Side-chain swaps in a minibinder against UPF0738 protein Bsph_1225

The starting design was a 64-residue minibinder, modelled with its fourth, fifth and sixth strands lying against the UPF0738 protein Bsph_1225 of Lysinibacillus sphaericus. All structures and binding effects described here were computed, and none was measured.

Target sequence: MRKIYTIETSNFEQDQLHFSLNDNEVNLQLKPAGQLIADSDDFAFIYLLDAGEDYHYLRFPPSSWENLVHILQKKKDPILRINDEAIELINFYDELEMLVYNIEGNYNYGAEFVQTVEQHFKAILAE

Starting binder sequence: MEVRAYINEDDPDEVIVELDDGRKETVHYGKNQLKRVLFEDEDGNLFVVTVIKKNGKIIDVEVD

Co-folded model of the target and the binder:
């Protein structure tokens, strides 16, 4: 069964962004899949976690996008902390950068989604 | 109920989502994108097929 984990909190530790999840039901060994996609229907970015038989989704809603801007500025992959484990989200920075630029001005993603992404990531896109 | 999803060989922006009973829907995708397709089960209830297209390939198909 697929599970969706929505990011709500973060902090910096040792100059790296850490996302925290409160989910004591996770007994799976989750592996970072190194892939990020846009969920334009639900206004989110999704990072894929390999759960063995299927992907689990790490969902980044607009309330988290300020942290994503920081990732692009620091050019470092973030850490996911879950159940006392730390998982480096490999390839996250590269995937996010490509995705944000692919969305810019591309109204096939829907005008409202594009405008929301452009607004939140304007410090990146103005560079 | 089994579900298949594949790229339309005549239009790489189209994903075909096909049920084993012969029903299918054609969905337009941009690049690296997740979309949801609604179907009706035998009892008339809706169920959702989530399909991820990335780099010209279908990388995940999930039925809720």
């Amino acid at each position: 069964m697929r599970k969706i984990y929505t990011i709500e909190t973060s902090n910096f530790e040792q100059d790296q962004l850490h996302f925290s999840l409160n989910d004591n039901e996770v007994n799976l060994q989750l592996k970072p899949a190194g892939q990020l996609i846009a969920d334009s229907d639900d206004f989110a970015f999704i990072y894929l976690l390999d759960a063995g038989e299927d992907y689990h989704y790490l969902r980044f809603p607009p309330s988290s996008w300020e942290n994503l801007v920081h990732i692009l500025q620091k050019k470092k992959d973030p850490i996911l902390r879950i159940n006392d484990e730390a998982i480096e989200l490999i390839n996250f920075y590269d995937e996010l950068e490509m995705l944000v630029y692919n969305i810019e001005g591309n109204y096939n993603y829907g005008a409202e989604f594009v405008q929301t992404v452009e607004q939140h990531f304007k410090a990146i896109l103005a560079e | 109920m089994e579900v298949r999803a594949y790229i339309n060989e005549d239009d790489p922006d189209e994903v075909i989502v096909e049920l084993d009973d012969g029903r299918k829907e054609t969905v337009h995708y941009g690049k690296n994108q997740l979309k949801r397709v609604l179907f009706e089960d035998e009892d008339g209830n809706l169920f959702v097929v989530t399909v991820i297209k990335k780099n010209g390939k279908i990388i995940d198909v999930e039925v809720d």

On the binder's fourth strand, Asn32 and Leu34 made backbone hydrogen bonds with target Ala38, and Arg36 formed salt bridges with target Asp39 and Asp41. On the fifth, Ile52 rested against target Ile37 and Tyr57, while Lys54 paired with target Glu95. The sixth presented Asp60 to target Tyr55 and Tyr57, and Glu62 and Asp64 to target Arg2. Each mutant was built from and compared with the parent sequence, meaning the best design up to that point, and only swaps that improved on it were carried forward.

There was reason to expect that Asn32Ile made binding neither stronger nor weaker. The isoleucine leaned on target Tyr109, a natural partner for a nonpolar side chain, but binder positions 32 and 34 both lost their backbone bonds to target Ala38. The new packing may have offset the poorer strand pairing.

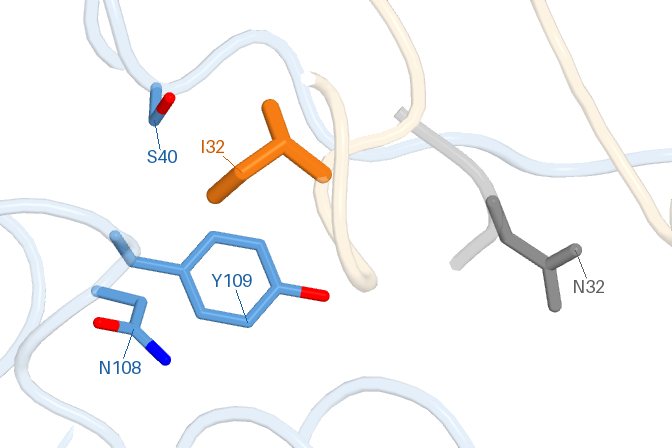
Asn32Ile near target Ser40, Asn108 and Tyr109, with the old binder overlaid on the new pose, the old side chain gray, the new one orange and target residues blue. Here and below, any dashes link polar atoms that lie close in one sampled model; some don't hold up in repeat predictions, and the text doesn't count them.

With Thr50Asp and Asp60Met together, predicted binding held steady. Binder Thr50 had rested on target Arg2, and Asp60 had lain against target Tyr55 while hydrogen bonding to target Tyr57. Both replacements only grazed this patch, suggesting that the original contacts were dispensable in this setting.

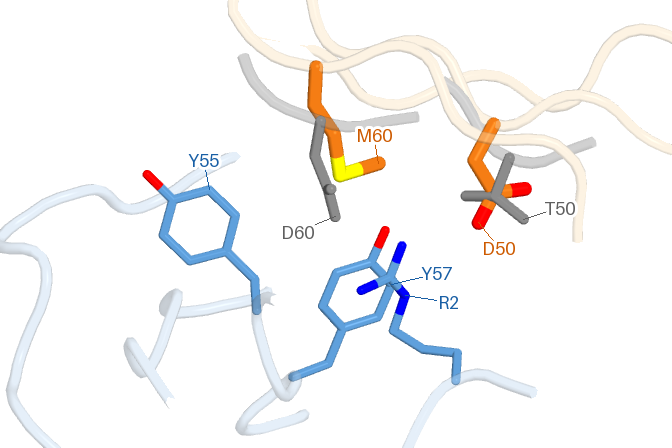
Thr50Asp and Asp60Met beside target Arg2, Tyr55 and Tyr57.

For the Ile52Leu mutant, modelled binding probably persisted unchanged. Leucine kept the contact with target Tyr57 but gave up the one with target Ile37, while other binder residues reached target Met1. Moving the branch point of this side chain apparently rearranged contacts without a net benefit.

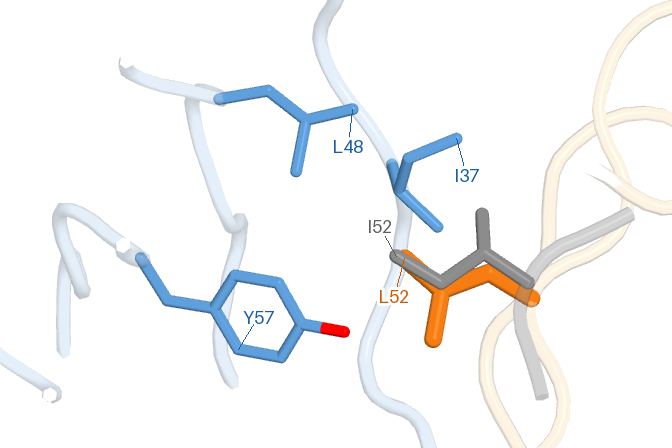
Ile52Leu among target Ile37, Leu48 and Tyr57.

Binding was evaluated for Lys54Asn with Asp64Trp, a pair predicted to hurt it. The swaps removed the charges behind the salt bridges to target Glu95 and Arg2, respectively, and the mutant could not be placed reliably on the target. Lost charge pairing was a plausible cause, although neither swap could be blamed individually.

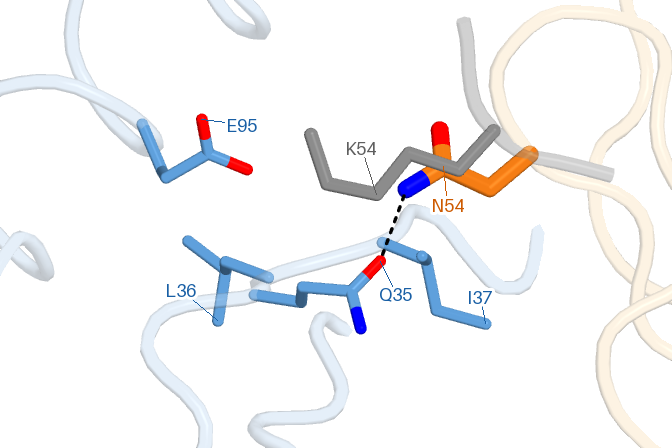
Lys54Asn near target Gln35, Leu36, Ile37 and Glu95.

There was reason to expect that Tyr29Pro made binding far weaker. This binder loop residue had no consistent contact with the target, so lost contacts did not explain why the mutant lacked a dependable pose. Proline restricts the backbone and has no amide hydrogen, and it may have distorted the loop leading into the fourth strand.

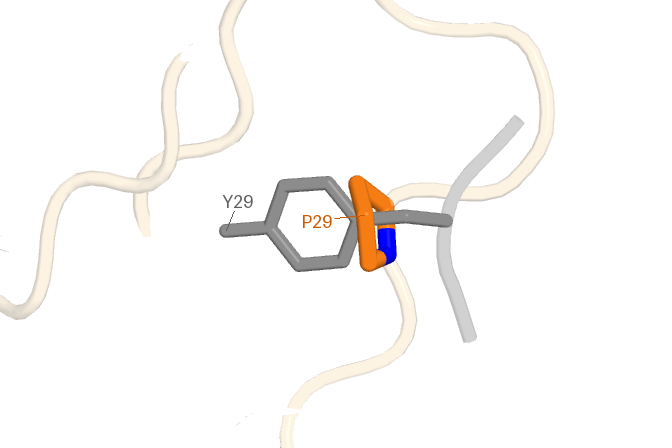
Tyr29Pro, with the old binder overlaid on the new pose and no target residue close enough to draw.

With Asn32Glu, computed binding stayed about level. Glutamate preserved the backbone bond to target Ala38, lay against target Ile37 and Leu99, and hydrogen bonded to target Asn102 and Tyr109. The interface looked richer, but the cost of drawing a charged group out of water may have cancelled the gain.

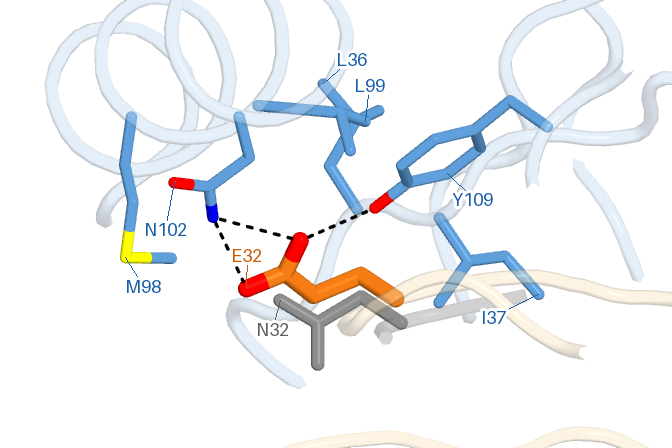
Asn32Glu among target Ile37, Leu99, Asn102 and Tyr109.

For the Asn32Trp mutant, predicted binding probably remained as it was. The bulky ring only brushed target Ser40, and the position lost its backbone bond to target Ala38. Neighbouring binder Lys31 found new contacts with target Asn108 and Tyr109, which perhaps compensated.

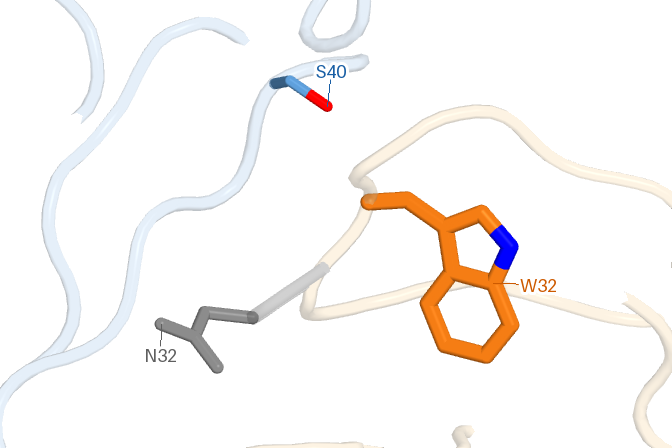
Asn32Trp beside target Ser40, with the old binder overlaid on the new pose.

Binding was computed for Ile59Val, which neither helped nor hurt. Both versions of this sixth-strand residue merely skimmed target Gln35, Leu48 and Tyr55, so removing a methyl group presumably sacrificed little. The pose did shift, and binder Asn32 traded its backbone bond to target Ala38 for a hydrogen bond to target Ser40.

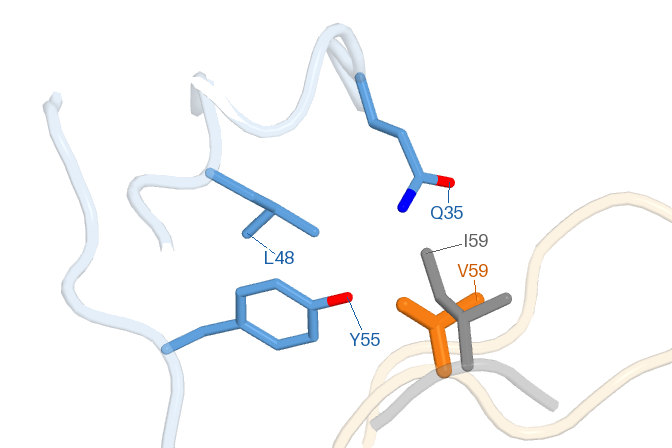
Ile59Val near target Gln35, Leu48 and Tyr55.

Asp60Glu was expected to leave binding neither stronger nor weaker. The longer acid still hydrogen bonded to target Tyr57, though it no longer lay against target Tyr55. Either carboxylate can accept a bond from a tyrosine hydroxyl, which fitted the lack of change.

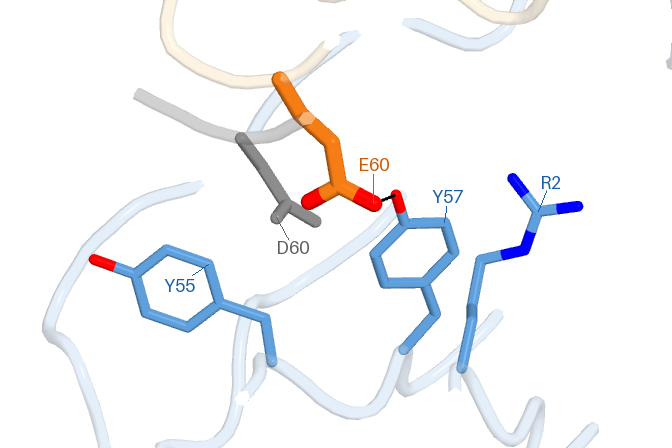
Asp60Glu beside target Arg2, Tyr55 and Tyr57.

With Thr26Val and Asp60Glu combined, modelled binding again held steady. Position 26, on the binder's third strand, made no lasting target contact before or after. Binder Glu60 kept the bond to target Tyr57 and this time formed a salt bridge with target Arg2, yet that brought no evident advantage.

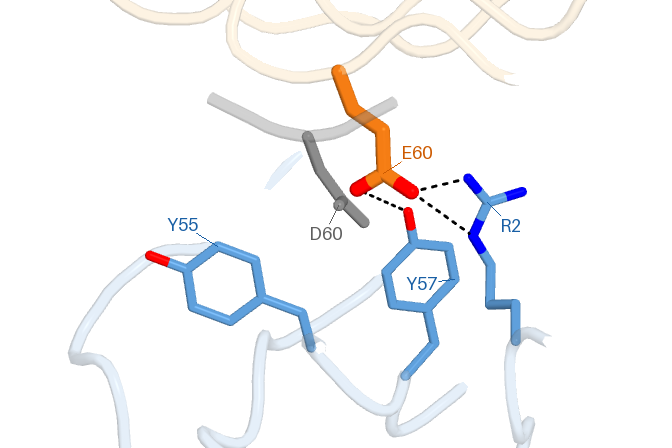
Asp60Glu in the double mutant, with target Arg2, Tyr55 and Tyr57.

For the Leu34Gly mutant, predicted binding deteriorated sharply. Leucine had nestled against target Ile37, Asp39 and Tyr57 while its backbone paired with target Ala38, and without it no trustworthy pose emerged. Glycine offers no side chain to bury and tends to destabilize strands, so both packing and pairing may have suffered.

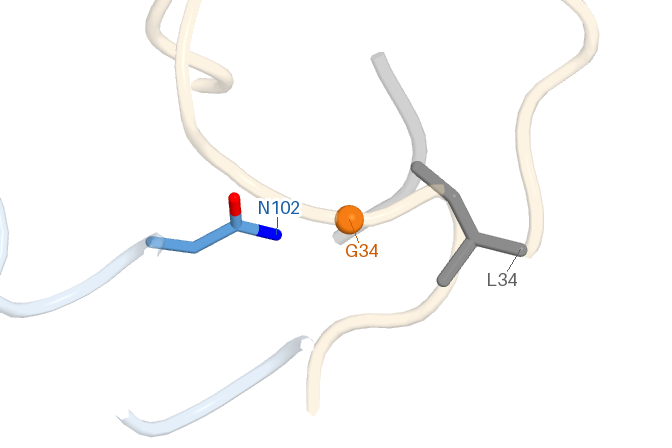
Leu34Gly near target Asn102, with the old binder overlaid on the new pose.

Binding was evaluated for Leu34Thr, which was also predicted to hurt it badly. The binder again had no reliable placement. Because threonine suits strands well, backbone flexibility alone could hardly account for both results at this position. The likelier common cause was loss of leucine's nonpolar bulk against target Ile37 and Tyr57.

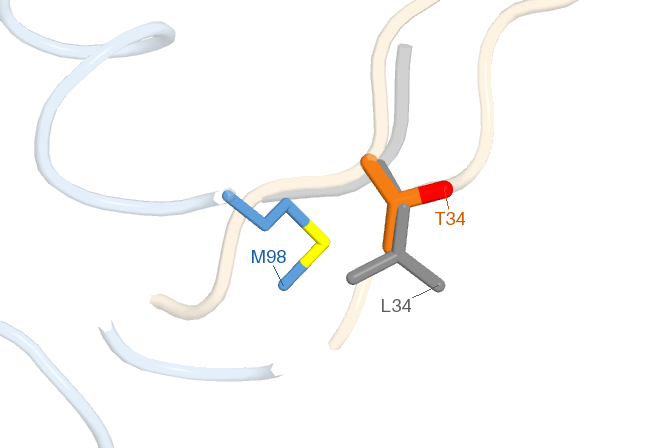
Leu34Thr near target Met98, with the old binder overlaid on the new pose.

There was reason to expect that Gln33Arg with Glu62Tyr made binding much weaker. Binder Gln33 had hydrogen bonded to target Ser40 and touched target Tyr109, while binder Glu62 had lain along target Arg2. The mutant's pose was too uncertain to interpret. Crowding at position 33 or loss of the acid at 62 could have been responsible, but the effects were not separable.

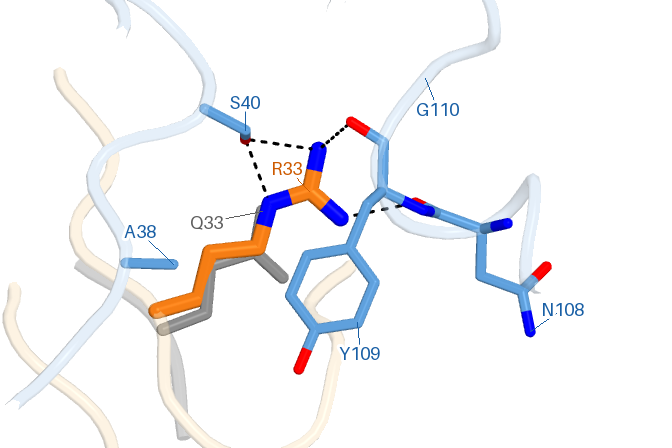
Gln33Arg near target Ala38, Ser40, Asn108 and Tyr109.

With Glu62Asp, predicted binding improved. Glutamate had touched target Arg2 without forming a salt bridge, whereas aspartate kept the contact and made the bridge. The charge was the same, so the shorter side chain probably held its carboxylate in a better place for the arginine. This mutant became the parent sequence.

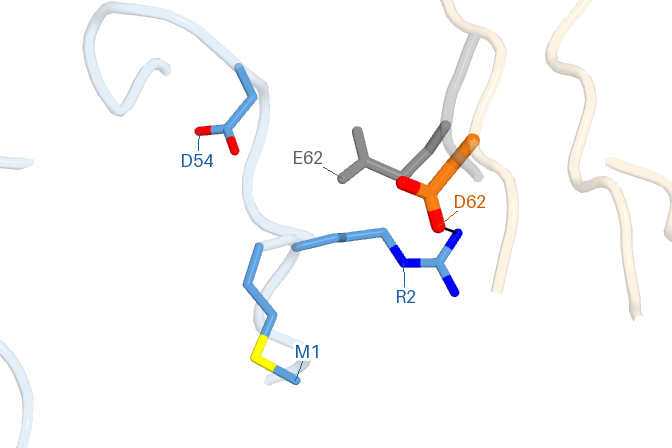
Glu62Asp beside target Met1, Arg2 and Asp54.

For Tyr29Pro, now made in the parent carrying Asp62, modelled binding again deteriorated severely. The tyrosine had only faint contact with target Asn108, yet its replacement left the complex without a convincing pose. The repeat supported the idea that the damage lay in the binder's own shape.

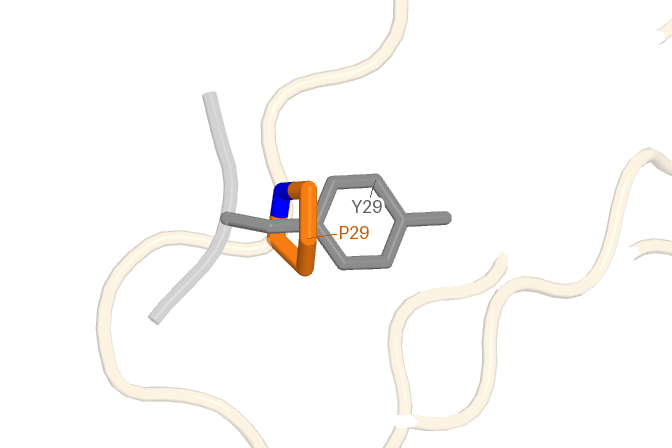
Tyr29Pro with the old binder superimposed on the new pose, too far from any target residue for one to be drawn.

Binding was computed for Lys54His, which helped. In this parent, lysine had touched target Gln35 and Ile37, bonded to the backbone of target Leu36 and formed a salt bridge with target Glu95. Histidine kept the packing, lost the backbone bond and met Glu95 through a hydrogen bond, while binder Asn32 gained contact with target Ile37. A compact ring has less freedom to lose on binding than a lysine chain, which may have explained the gain. His54 joined Asp62 in the parent sequence.

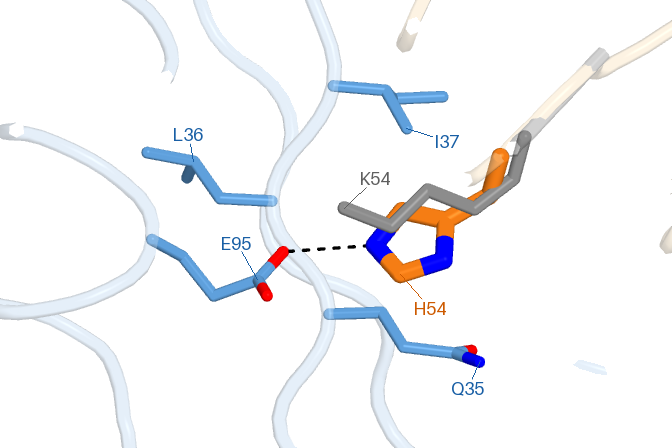
Lys54His among target Gln35, Leu36, Ile37 and Glu95.

Arg36Tyr was expected to make binding weaker. Tyrosine still touched target Asp39 and Asp41, with a hydrogen bond to the former, but it could not replace arginine's salt bridges. Binder Leu34, His54 and Asp60 also lost contacts. This acidic target loop appeared to prefer a positive partner, and Arg36 stayed.

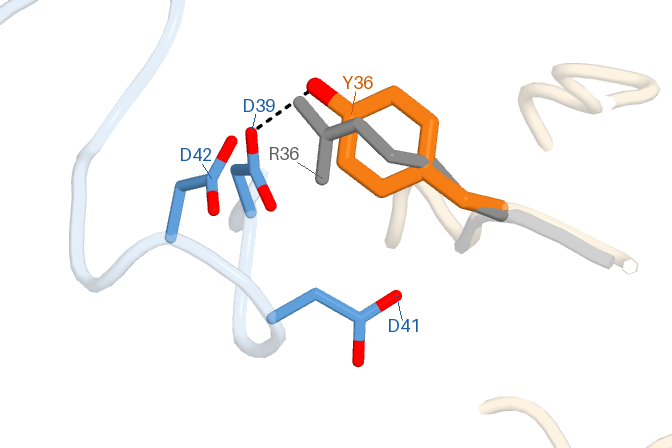
Arg36Tyr facing target Asp39, Asp41 and Asp42.

With Ile52Ala and Asp64Ser together, predicted binding improved. Alanine scarcely reached target Ile37 and Tyr57, where isoleucine had packed, while serine settled against target Met1, which Asp64 had only grazed in this parent. Binder His54 gained a hydrogen bond to target Gln35, and binder Ile59 came to rest on target Leu48. The smaller side chains may have let the strands seat more closely, but neither swap was tested alone. Both were kept.

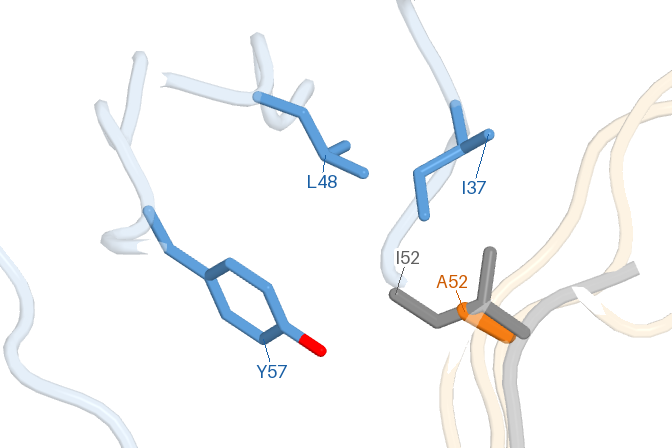
Ile52Ala near target Ile37, Leu48 and Tyr57.

The best design overall thus carried Ile52Ala, Lys54His, Glu62Asp and Asp64Ser. It was predicted to bind far better than the starting design, and its interface was modelled with confidence.

Final binder sequence: MEVRAYINEDDPDEVIVELDDGRKETVHYGKNQLKRVLFEDEDGNLFVVTVAKHNGKIIDVDVS

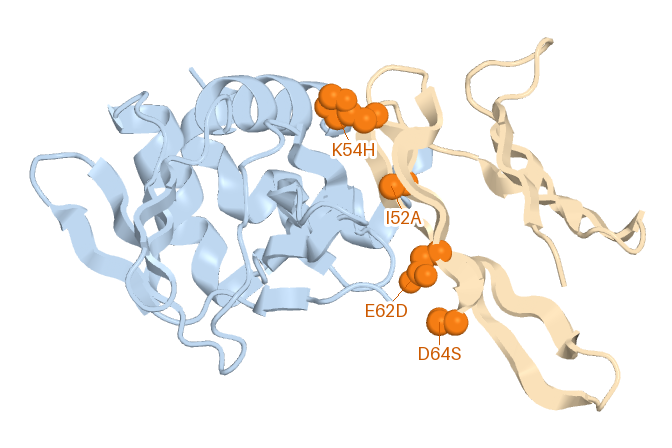
The whole final complex, with the target pale blue, the binder pale orange and the side chains changed from the start as orange spheres.

Taken together, the predictions favored a binder whose fourth strand paired with the target backbone at Ala38, with leucine at position 34 covering target Ile37 and Tyr57 and arginine at 36 answering target Asp39 and Asp41. They preferred histidine to lysine at binder position 54, beside target Gln35 and Glu95, and the shorter acid, aspartate, at 62, beside target Arg2. Alanine at 52 and serine at 64 were favored as a pair. Binder positions 32 and 60 tolerated varied side chains, and extra contacts there brought no clear reward.

The predictions argued against proline at binder position 29, glycine or threonine at 34, and trading the positive charge at 36 for tyrosine. They also disfavored Gln33Arg combined with Glu62Tyr, and Lys54Asn combined with Asp64Trp. As modelled, this target wanted an undistorted strand carrying a nonpolar anchor, flanked by charged and polar side chains sized to meet their partners.